The target is V-type ATP synthase subunit F from a Clostridiaceae bacterium.

Target sequence: MAKVGVVGDLDSVIGFRALGMDVRAVRGGDEARDALTQLIKEGAAIIFLTEPLASSVQDIMDEVAEKMLPAVILIPSAGAATSIGRDRLRQSVRRATGMDILKQKLERSTETENE

Starting binder: DDEEELLEEFEKALEKEYEAITDFLDNGDADDPNFWAKLRKKIEKFALVAALLFIFILAGGKIDEKFLKLKKKFVDAFKKQWKKILEKIEKKQ

Predicted structure:
Amino acid sequence: MAKVGVVGDLDSVIGFRALGMDVRAVRGGDEARDALTQLIKEGAAIIFLTEPLASSVQDIMDEVAEKMLPAVILIPSAGAATSIGRDRLRQSVRRATGMDILKQKLERSTETENE
Amino acid sequence: DDEEELLEEFEKALEKEYEAITDFLDNGDADDPNFWAKLRKKIEKFALVAALLFIFILAGGKIDEKFLKLKKKFVDAFKKQWKKILEKIEKKQ
């Protein structure tokens, strides 16, 4: 059974447990490597990893990126999300979905047609 | 108010990506040598949108009834969407 895992510092990841995810709270890169390896062994389909830990496991991330699953997805830590604010998170979602780009194209097309 | 509208905007973005995955799984040609690679990229996009919305919801920290209802709504929708995606992947294999 494919599952969703989350690896990161406790404050960043504990809330994901309420969403039914397999949360692995870790204190550093060595524990992150162990947690990521274990989640891959257990057949996780998606693994969220807080960005500060990525350098410690870059080799694993590069290896699995060539496979269909799992998808290892970098997320900001709680400290980074708090310091960044709401507007930056909104912009990140809109960029990921293409919404900001589509809206800009529609506005430009309308202005061009009026000319 | 603005926070609720922002959450609704992000929820709609997530639903759009969910529908793109299910449409691709329903209508795509599994004999296409790039089928699974294309599916993985769509899953990555869906997962990233979901993660950013989770972080937004969790970083809010509010404990009022309206925010708790929005939180539950998002959690329930994600669980349902993800379960459906996994079921469709299994059938396609």

All structures and binding effects described here are inferred by computation, and none has been measured.

Round 1 sets D2->E/L53->R against the starting design, the first parent, and the predicted advantage goes to the parent. Binder D2, in helix 1, has no steady target contact, and L53, in helix 2, only grazes target V93. The variant cannot be placed reliably on the target. Adding a charge to a hydrophobic stretch of helix 2 may be the cost, but the two replacements are not tested apart.

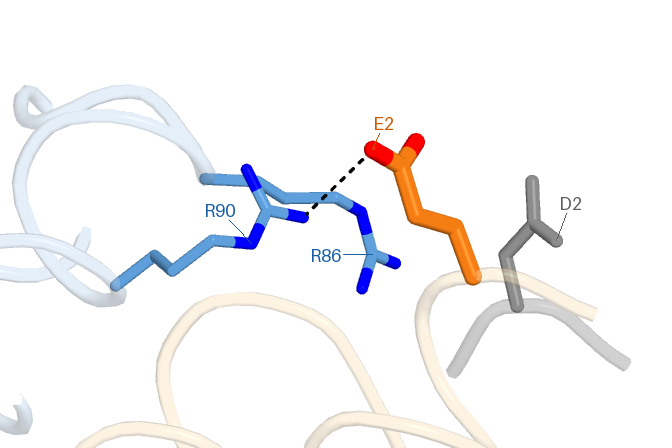
D2->E near target R86 and R90, with the old side chain gray, the new one orange and target residues blue. Dashes in these pictures mark polar contacts in a single prediction; the text goes by what most predictions agree on, which may be fewer bonds.

Round 2 makes A13->Q, and modelled binding is diminished. In the parent, this helix 1 alanine rests against target T97; with glutamine, no dependable binding mode emerges. The site probably has room for a methyl group but not for a longer, polar side chain.

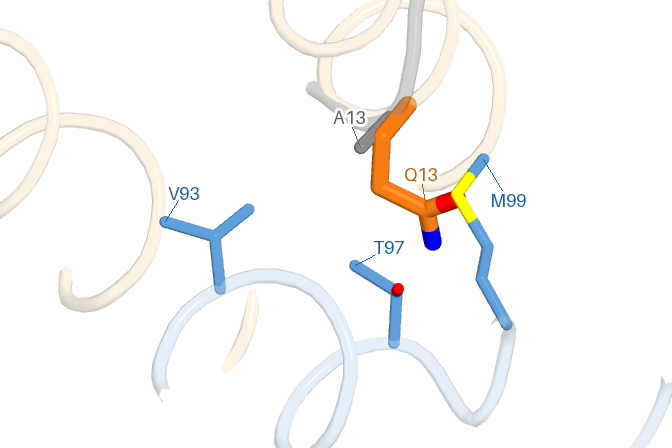
A13->Q laid onto the parent's pose, beside target V93, T97 and M99.

In round 3, the E17->A/W82->Q variant is predicted to recognize the target less well than the parent. Binder E17 only brushes target T97, whereas W82, in helix 3, lies against target V4, A45 and I46. The variant's placement is uncertain. Putting an amide against that nonpolar patch is the likelier cause, though E17->A may contribute.

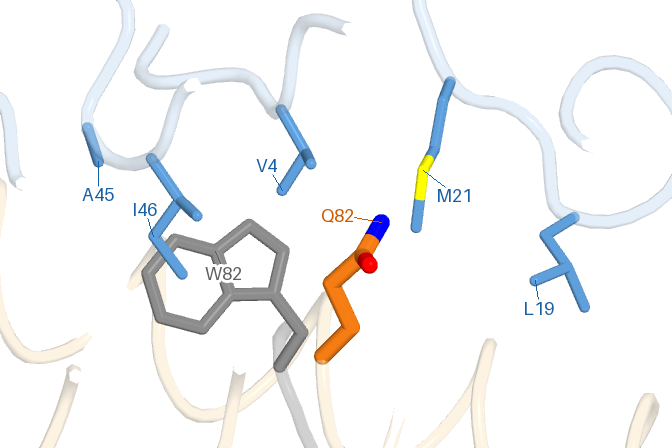
W82->Q with target V4, L19, M21, A45 and I46.

Round 4 brings F56->R/K79->F, and predicted affinity improves over the parent. In helix 2, binder position 56 trades contact with target R86 for L89. In helix 3, position 79 moves from target L19 to V4, a strand residue that plausibly suits an aromatic ring. Elsewhere, binder I43, A47 and L58 gain target L69, I73 and L19 respectively, while binder A47 loses target F48 and binder F54 loses target F16. Neither replacement can be credited alone, and both carry forward.

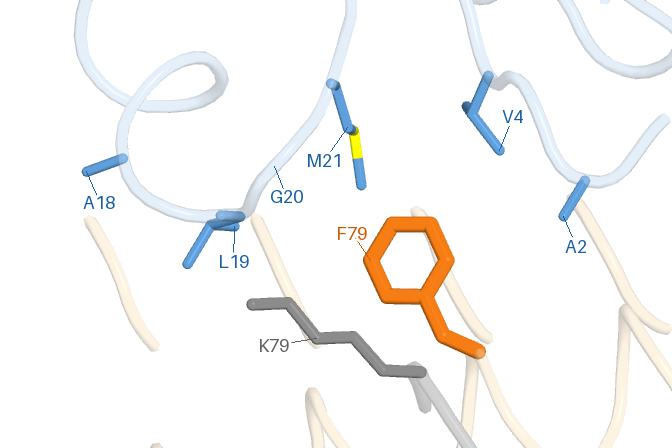
K79->F among target A2, V4, L19 and M21.

Round 5, K91->E, is computed to bind far worse than the new parent. Binder K91 sits near the end of helix 3 without a steady target contact, yet the variant has no reliable position on the target. The contacts do not explain the loss.

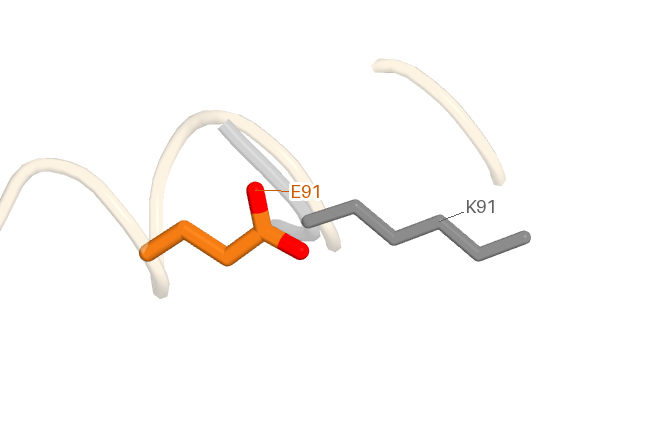
K91->E laid onto the parent's pose, with no target residue close enough to draw.

Round 6 compares I43->W/L58->I with the parent, which holds a large predicted advantage. Both sites are in helix 2: binder I43 touches target L69, and binder L58 covers target G15, F16 and L19. No trustworthy complex emerges for the variant. Tryptophan may crowd the first site, or isoleucine, branching closer to the backbone, may fit the second poorly.

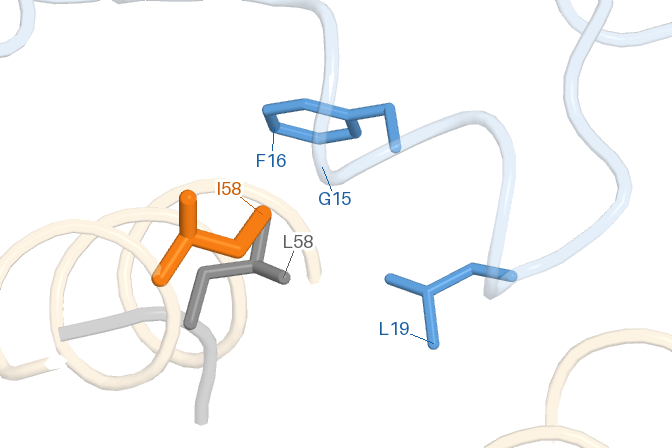
L58->I facing target G15, F16 and L19.

Round 7 makes F35->Y, and expected binding is greatly diminished. Binder F35, early in helix 2, has no lasting contact with the target, and the tyrosine variant cannot be positioned with confidence. The added hydroxyl might disturb the binder's own packing, but the interface offers no explanation.

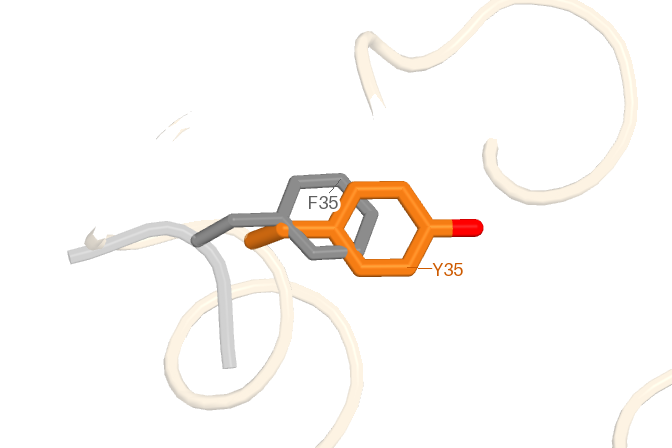
F35->Y, with no target residue within drawing range.

In round 8, the E9->R/I89->M variant shows far poorer predicted recognition than the parent. In this parent, binder E9 forms a salt bridge with target R90, and binder I89, late in helix 3, leans on target M68. The variant's binding mode is unresolved. Arginine could be repelled by this basic part of the target, although an effect of the more flexible methionine cannot be excluded.

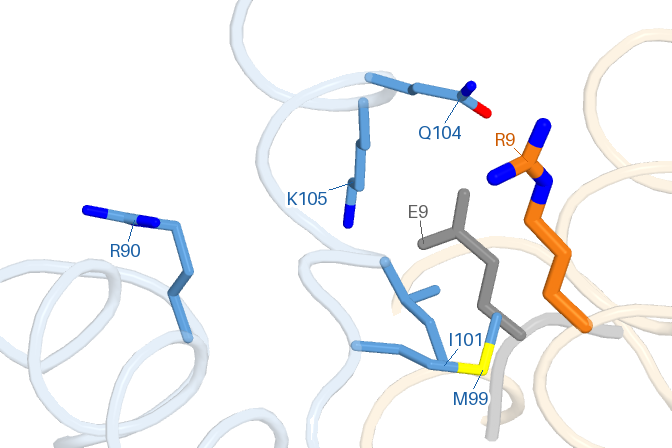
E9->R near target R90, M99, I101 and K105.

Round 9 brings E3->N/A59->S, a large improvement in predicted affinity. Neither binder site, one in helix 1 and one in helix 2, contacts the target steadily before or after. The differences lie elsewhere: binder F54 regains target F16, and binder F67 settles against target A18 and L19, while binder K45 and I55 lose target T97 and I75 respectively. Better hydrophobic coverage of the target helix bearing F16 and L19 may explain the gain, but how either replacement brings it about is unclear. Both enter the parent.

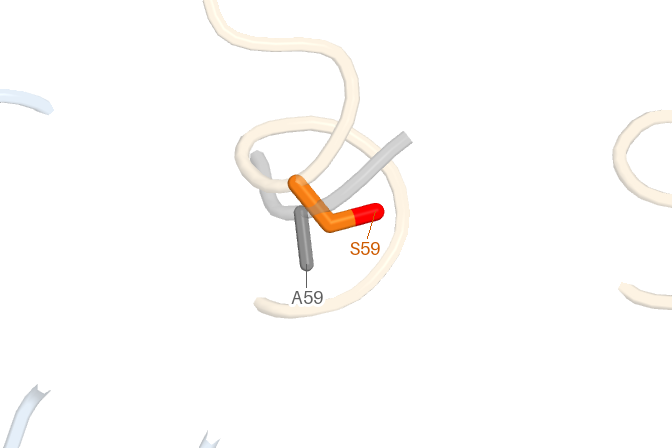
A59->S, with no target residue near enough to show.

Round 10, L58->Y, is modelled as binding worse than the parent. The binder's leucine spans target G15, F16 and L19, while tyrosine keeps only G15. New contacts elsewhere, including binder I55 with target F16, do not make up the difference. Leucine's branched, nonpolar tip seems to match this helical surface better than a flat ring with a hydroxyl.

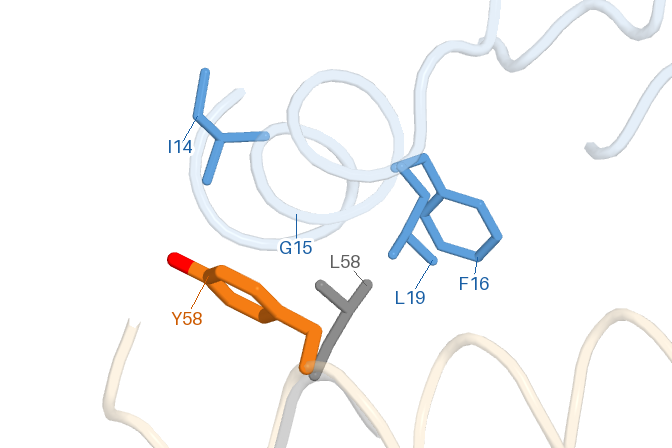
L58->Y beside target I14, G15, F16 and L19.

Round 11 sets F79->V/W82->R against the parent, and the prediction strongly favors the parent. Binder F79 lies on target V4 and M21, and binder W82 on target A2, A45 and I46. The variant finds no convincing placement. Shrinking one side chain and charging the other probably strips helix 3 of much of its hydrophobic grip, with each replacement's share unknown.

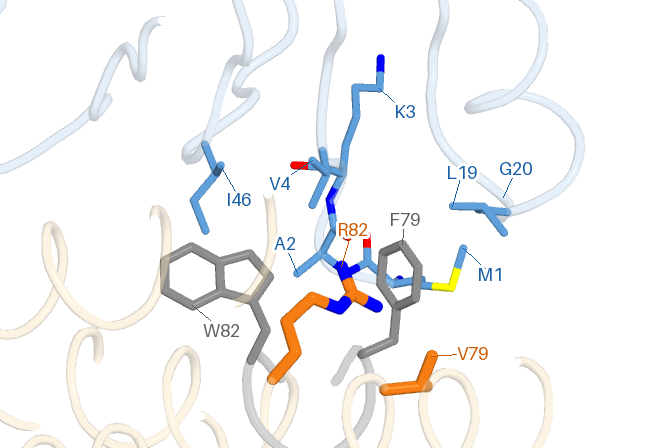
F79->V/W82->R laid onto the parent's pose, near target A2, V4, L19 and I46.

Round 13's parent is not involved here: round 12 makes A47->T/A51->R on the round 9 design, and computed binding is sharply diminished. These alanines lie a turn apart in binder helix 2, with A47 against target I46 and I73, and A51 against target F48. The variant cannot be seated reliably. Small side chains likely let the helix lie close to the target's strands, where extra bulk and a buried charge would be hard to accommodate.

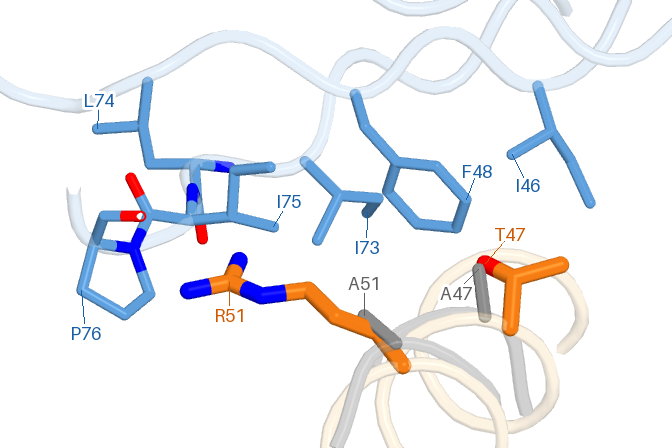
A47->T/A51->R laid onto the parent's pose, against target I46, F48, I73 and I75.

In round 13, the R40->K variant improves on the parent's predicted recognition. From binder helix 2, arginine hydrogen-bonds to the backbone of target V64, K67, M68 and P70. Lysine keeps these bonds except the one to M68, and its packing shifts from target A65 and M68 to K67 and M68. Its compact ammonium group may fit the surrounding carbonyls more comfortably. Binder L6, F10 and L48 also gain target K105, L102 and S92 respectively, while binder I43 loses target L69, so the benefit may be partly indirect. The replacement is kept.

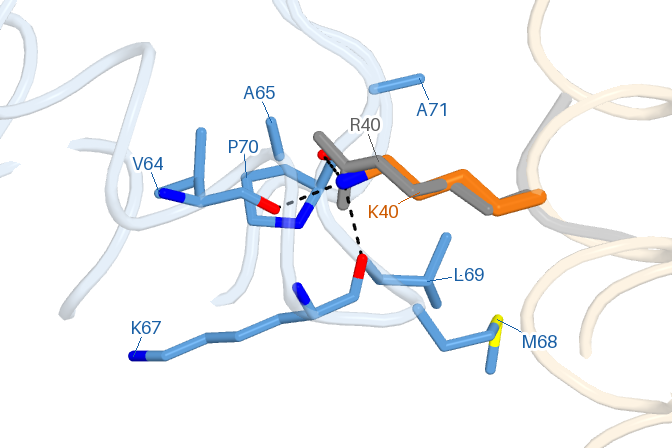
R40->K with target V64, A65, K67, M68 and P70.

Round 14 brings G61->K/W82->L, with no clear departure from the parent's predicted affinity. Binder position 61, in a loop, has no steady target contact either way. Leucine at 82 reaches the same target residues as tryptophan, A2, A45 and I46, suggesting that a smaller hydrophobic side chain can serve. Binder F78 and L86 gain contacts on that patch, while binder F54 and I63 lose some elsewhere. The parent stays.

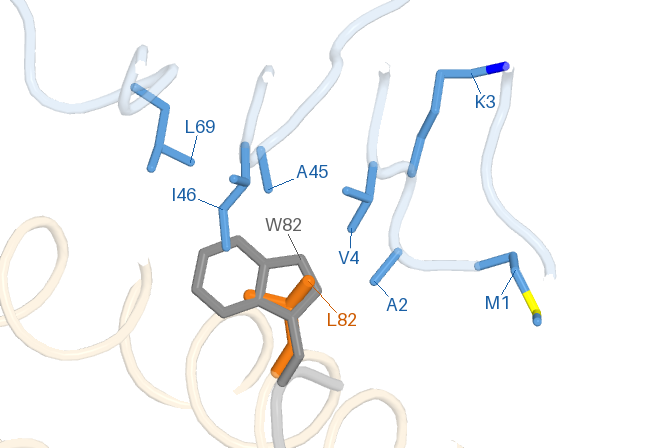
W82->L near target A2, V4, A45 and I46.

Round 15, L48->I, is computed to bind about as well as the parent. In binder helix 2, leucine bridges target I73, S92 and V93; isoleucine retains only I73, and binder L6 loses target K105. Keeping a hydrophobic contact with the strand appears sufficient here, but the replacement is not adopted.

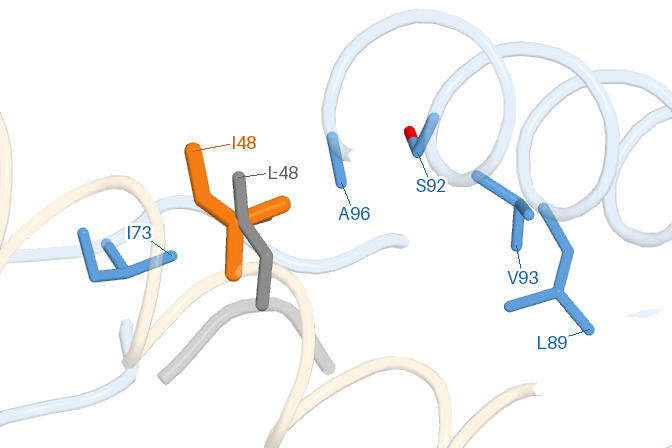
L48->I among target I73, S92, V93 and A96.

Round 16 compares E9->W/K71->L with the parent, and the predicted advantage lies heavily with the parent. Binder E9 now forms its salt bridge with target K105, whereas tryptophan lies against target R90, V93 and R94. In helix 3, binder K71 touches target A18 and L19, and leucine holds neither. The pose shifts, with binder F10 leaving target L102 for L89 and V93. The large ring may favor a poorer arrangement, or the lost helix 3 contact may let the binder slip.

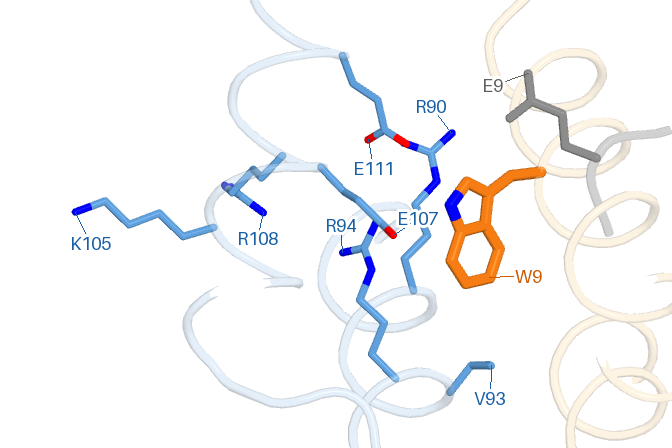
E9->W near target R90, V93, R94 and K105.

Round 17 makes E9->G/I55->L, and modelled binding is roughly preserved. Glycine gives up the salt bridge to target K105. In helix 2, binder position 55 keeps target P76 and exchanges I75 for F16, one nonpolar partner for another. The salt bridge therefore looks dispensable, unless the leucine offsets its loss. Neither replacement carries forward.

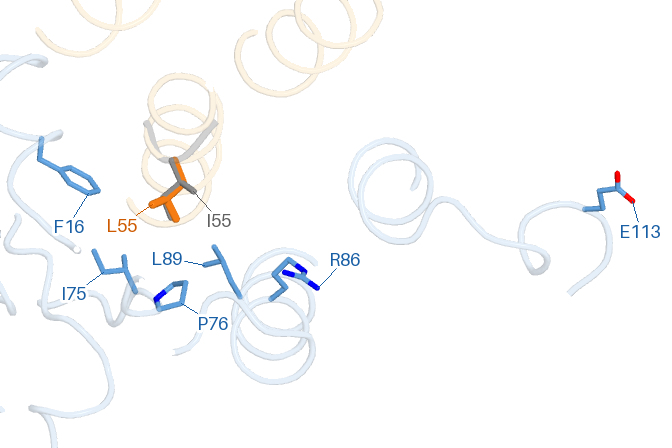
I55->L beside target F16, I75 and P76.

In round 18, the A47->G variant has poorer predicted recognition than the parent. The binder's alanine sits on target I46 and I73, while glycine only skims target F48 and I73. Binder L6, F10 and I63 lose contacts too. The methyl group probably fills a small space against the strands, and glycine may also loosen helix 2.

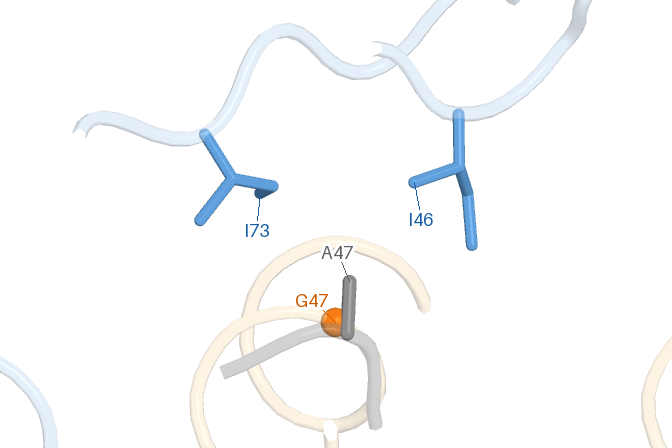
A47->G facing target I46 and I73.

Round 19 brings G61->K alone, and predicted affinity declines from the parent. This binder loop position again has no steady target contact, but binder L6, L48 and I63 lose target K105, S92 and A18 respectively. Glycine may allow a turn that lysine makes less easily. Since the same replacement ties when paired with W82->L in round 14, that leucine may be compensating, although it is never tested alone.

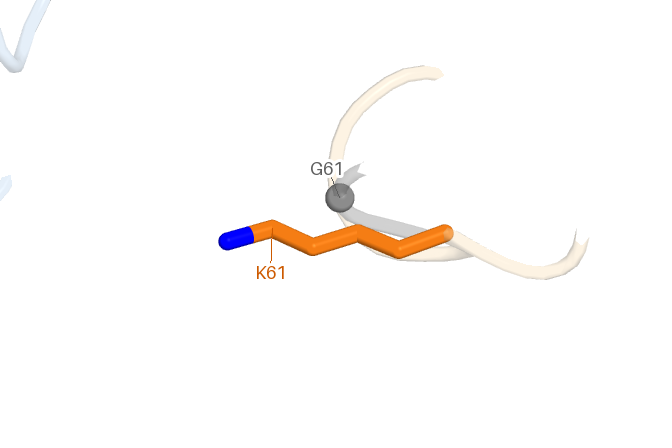
G61->K, with no target residue close enough to appear.

The best design overall is the round 13 variant, which carries E3->N/R40->K/F56->R/A59->S/K79->F. It is predicted to bind far better than the start, with a confidently modelled interface.

Final binder: DDNEELLEEFEKALEKEYEAITDFLDNGDADDPNFWAKLKKKIEKFALVAALLFIRILSGGKIDEKFLKLKKKFVDAFFKQWKKILEKIEKKQ

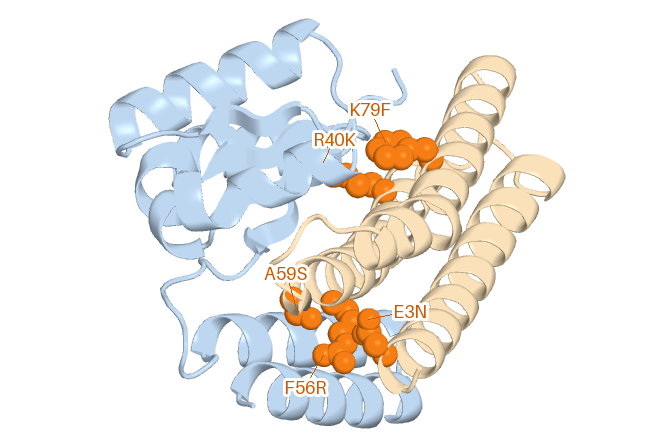
The whole final complex, with the target pale blue, the binder pale orange and side chains that differ from the start as orange spheres.

The predictions favor a binder that lays a close-fitting hydrophobic helix across the target's strands. Alanines at binder 47 and 51 suit target I46, F48 and I73, with leucine or isoleucine beside them at 48 and 55. Binder F54, L58 and F67 cover the target helix from G15 to L19, and leucine is preferred to tyrosine at 58. In helix 3, phenylalanine at 79 and tryptophan, or perhaps leucine, at 82 suit the nonpolar patch of target A2, V4, M21, A45 and I46. The main polar anchor is binder position 40, where lysine is favored over arginine for bonding to the backbone of target V64, K67 and P70. The salt bridge from binder E9 appears optional.

The predictions argue against glutamine at binder 13 and glycine at 47. On evidence from paired replacements only, they also disfavor added bulk at 43, 47 and 51, polar side chains at 82, and arginine or tryptophan at 9. Away from direct contact, they favor keeping binder F35, G61 and K91, and retaining N3 together with S59, which reaches target E113 in the final model.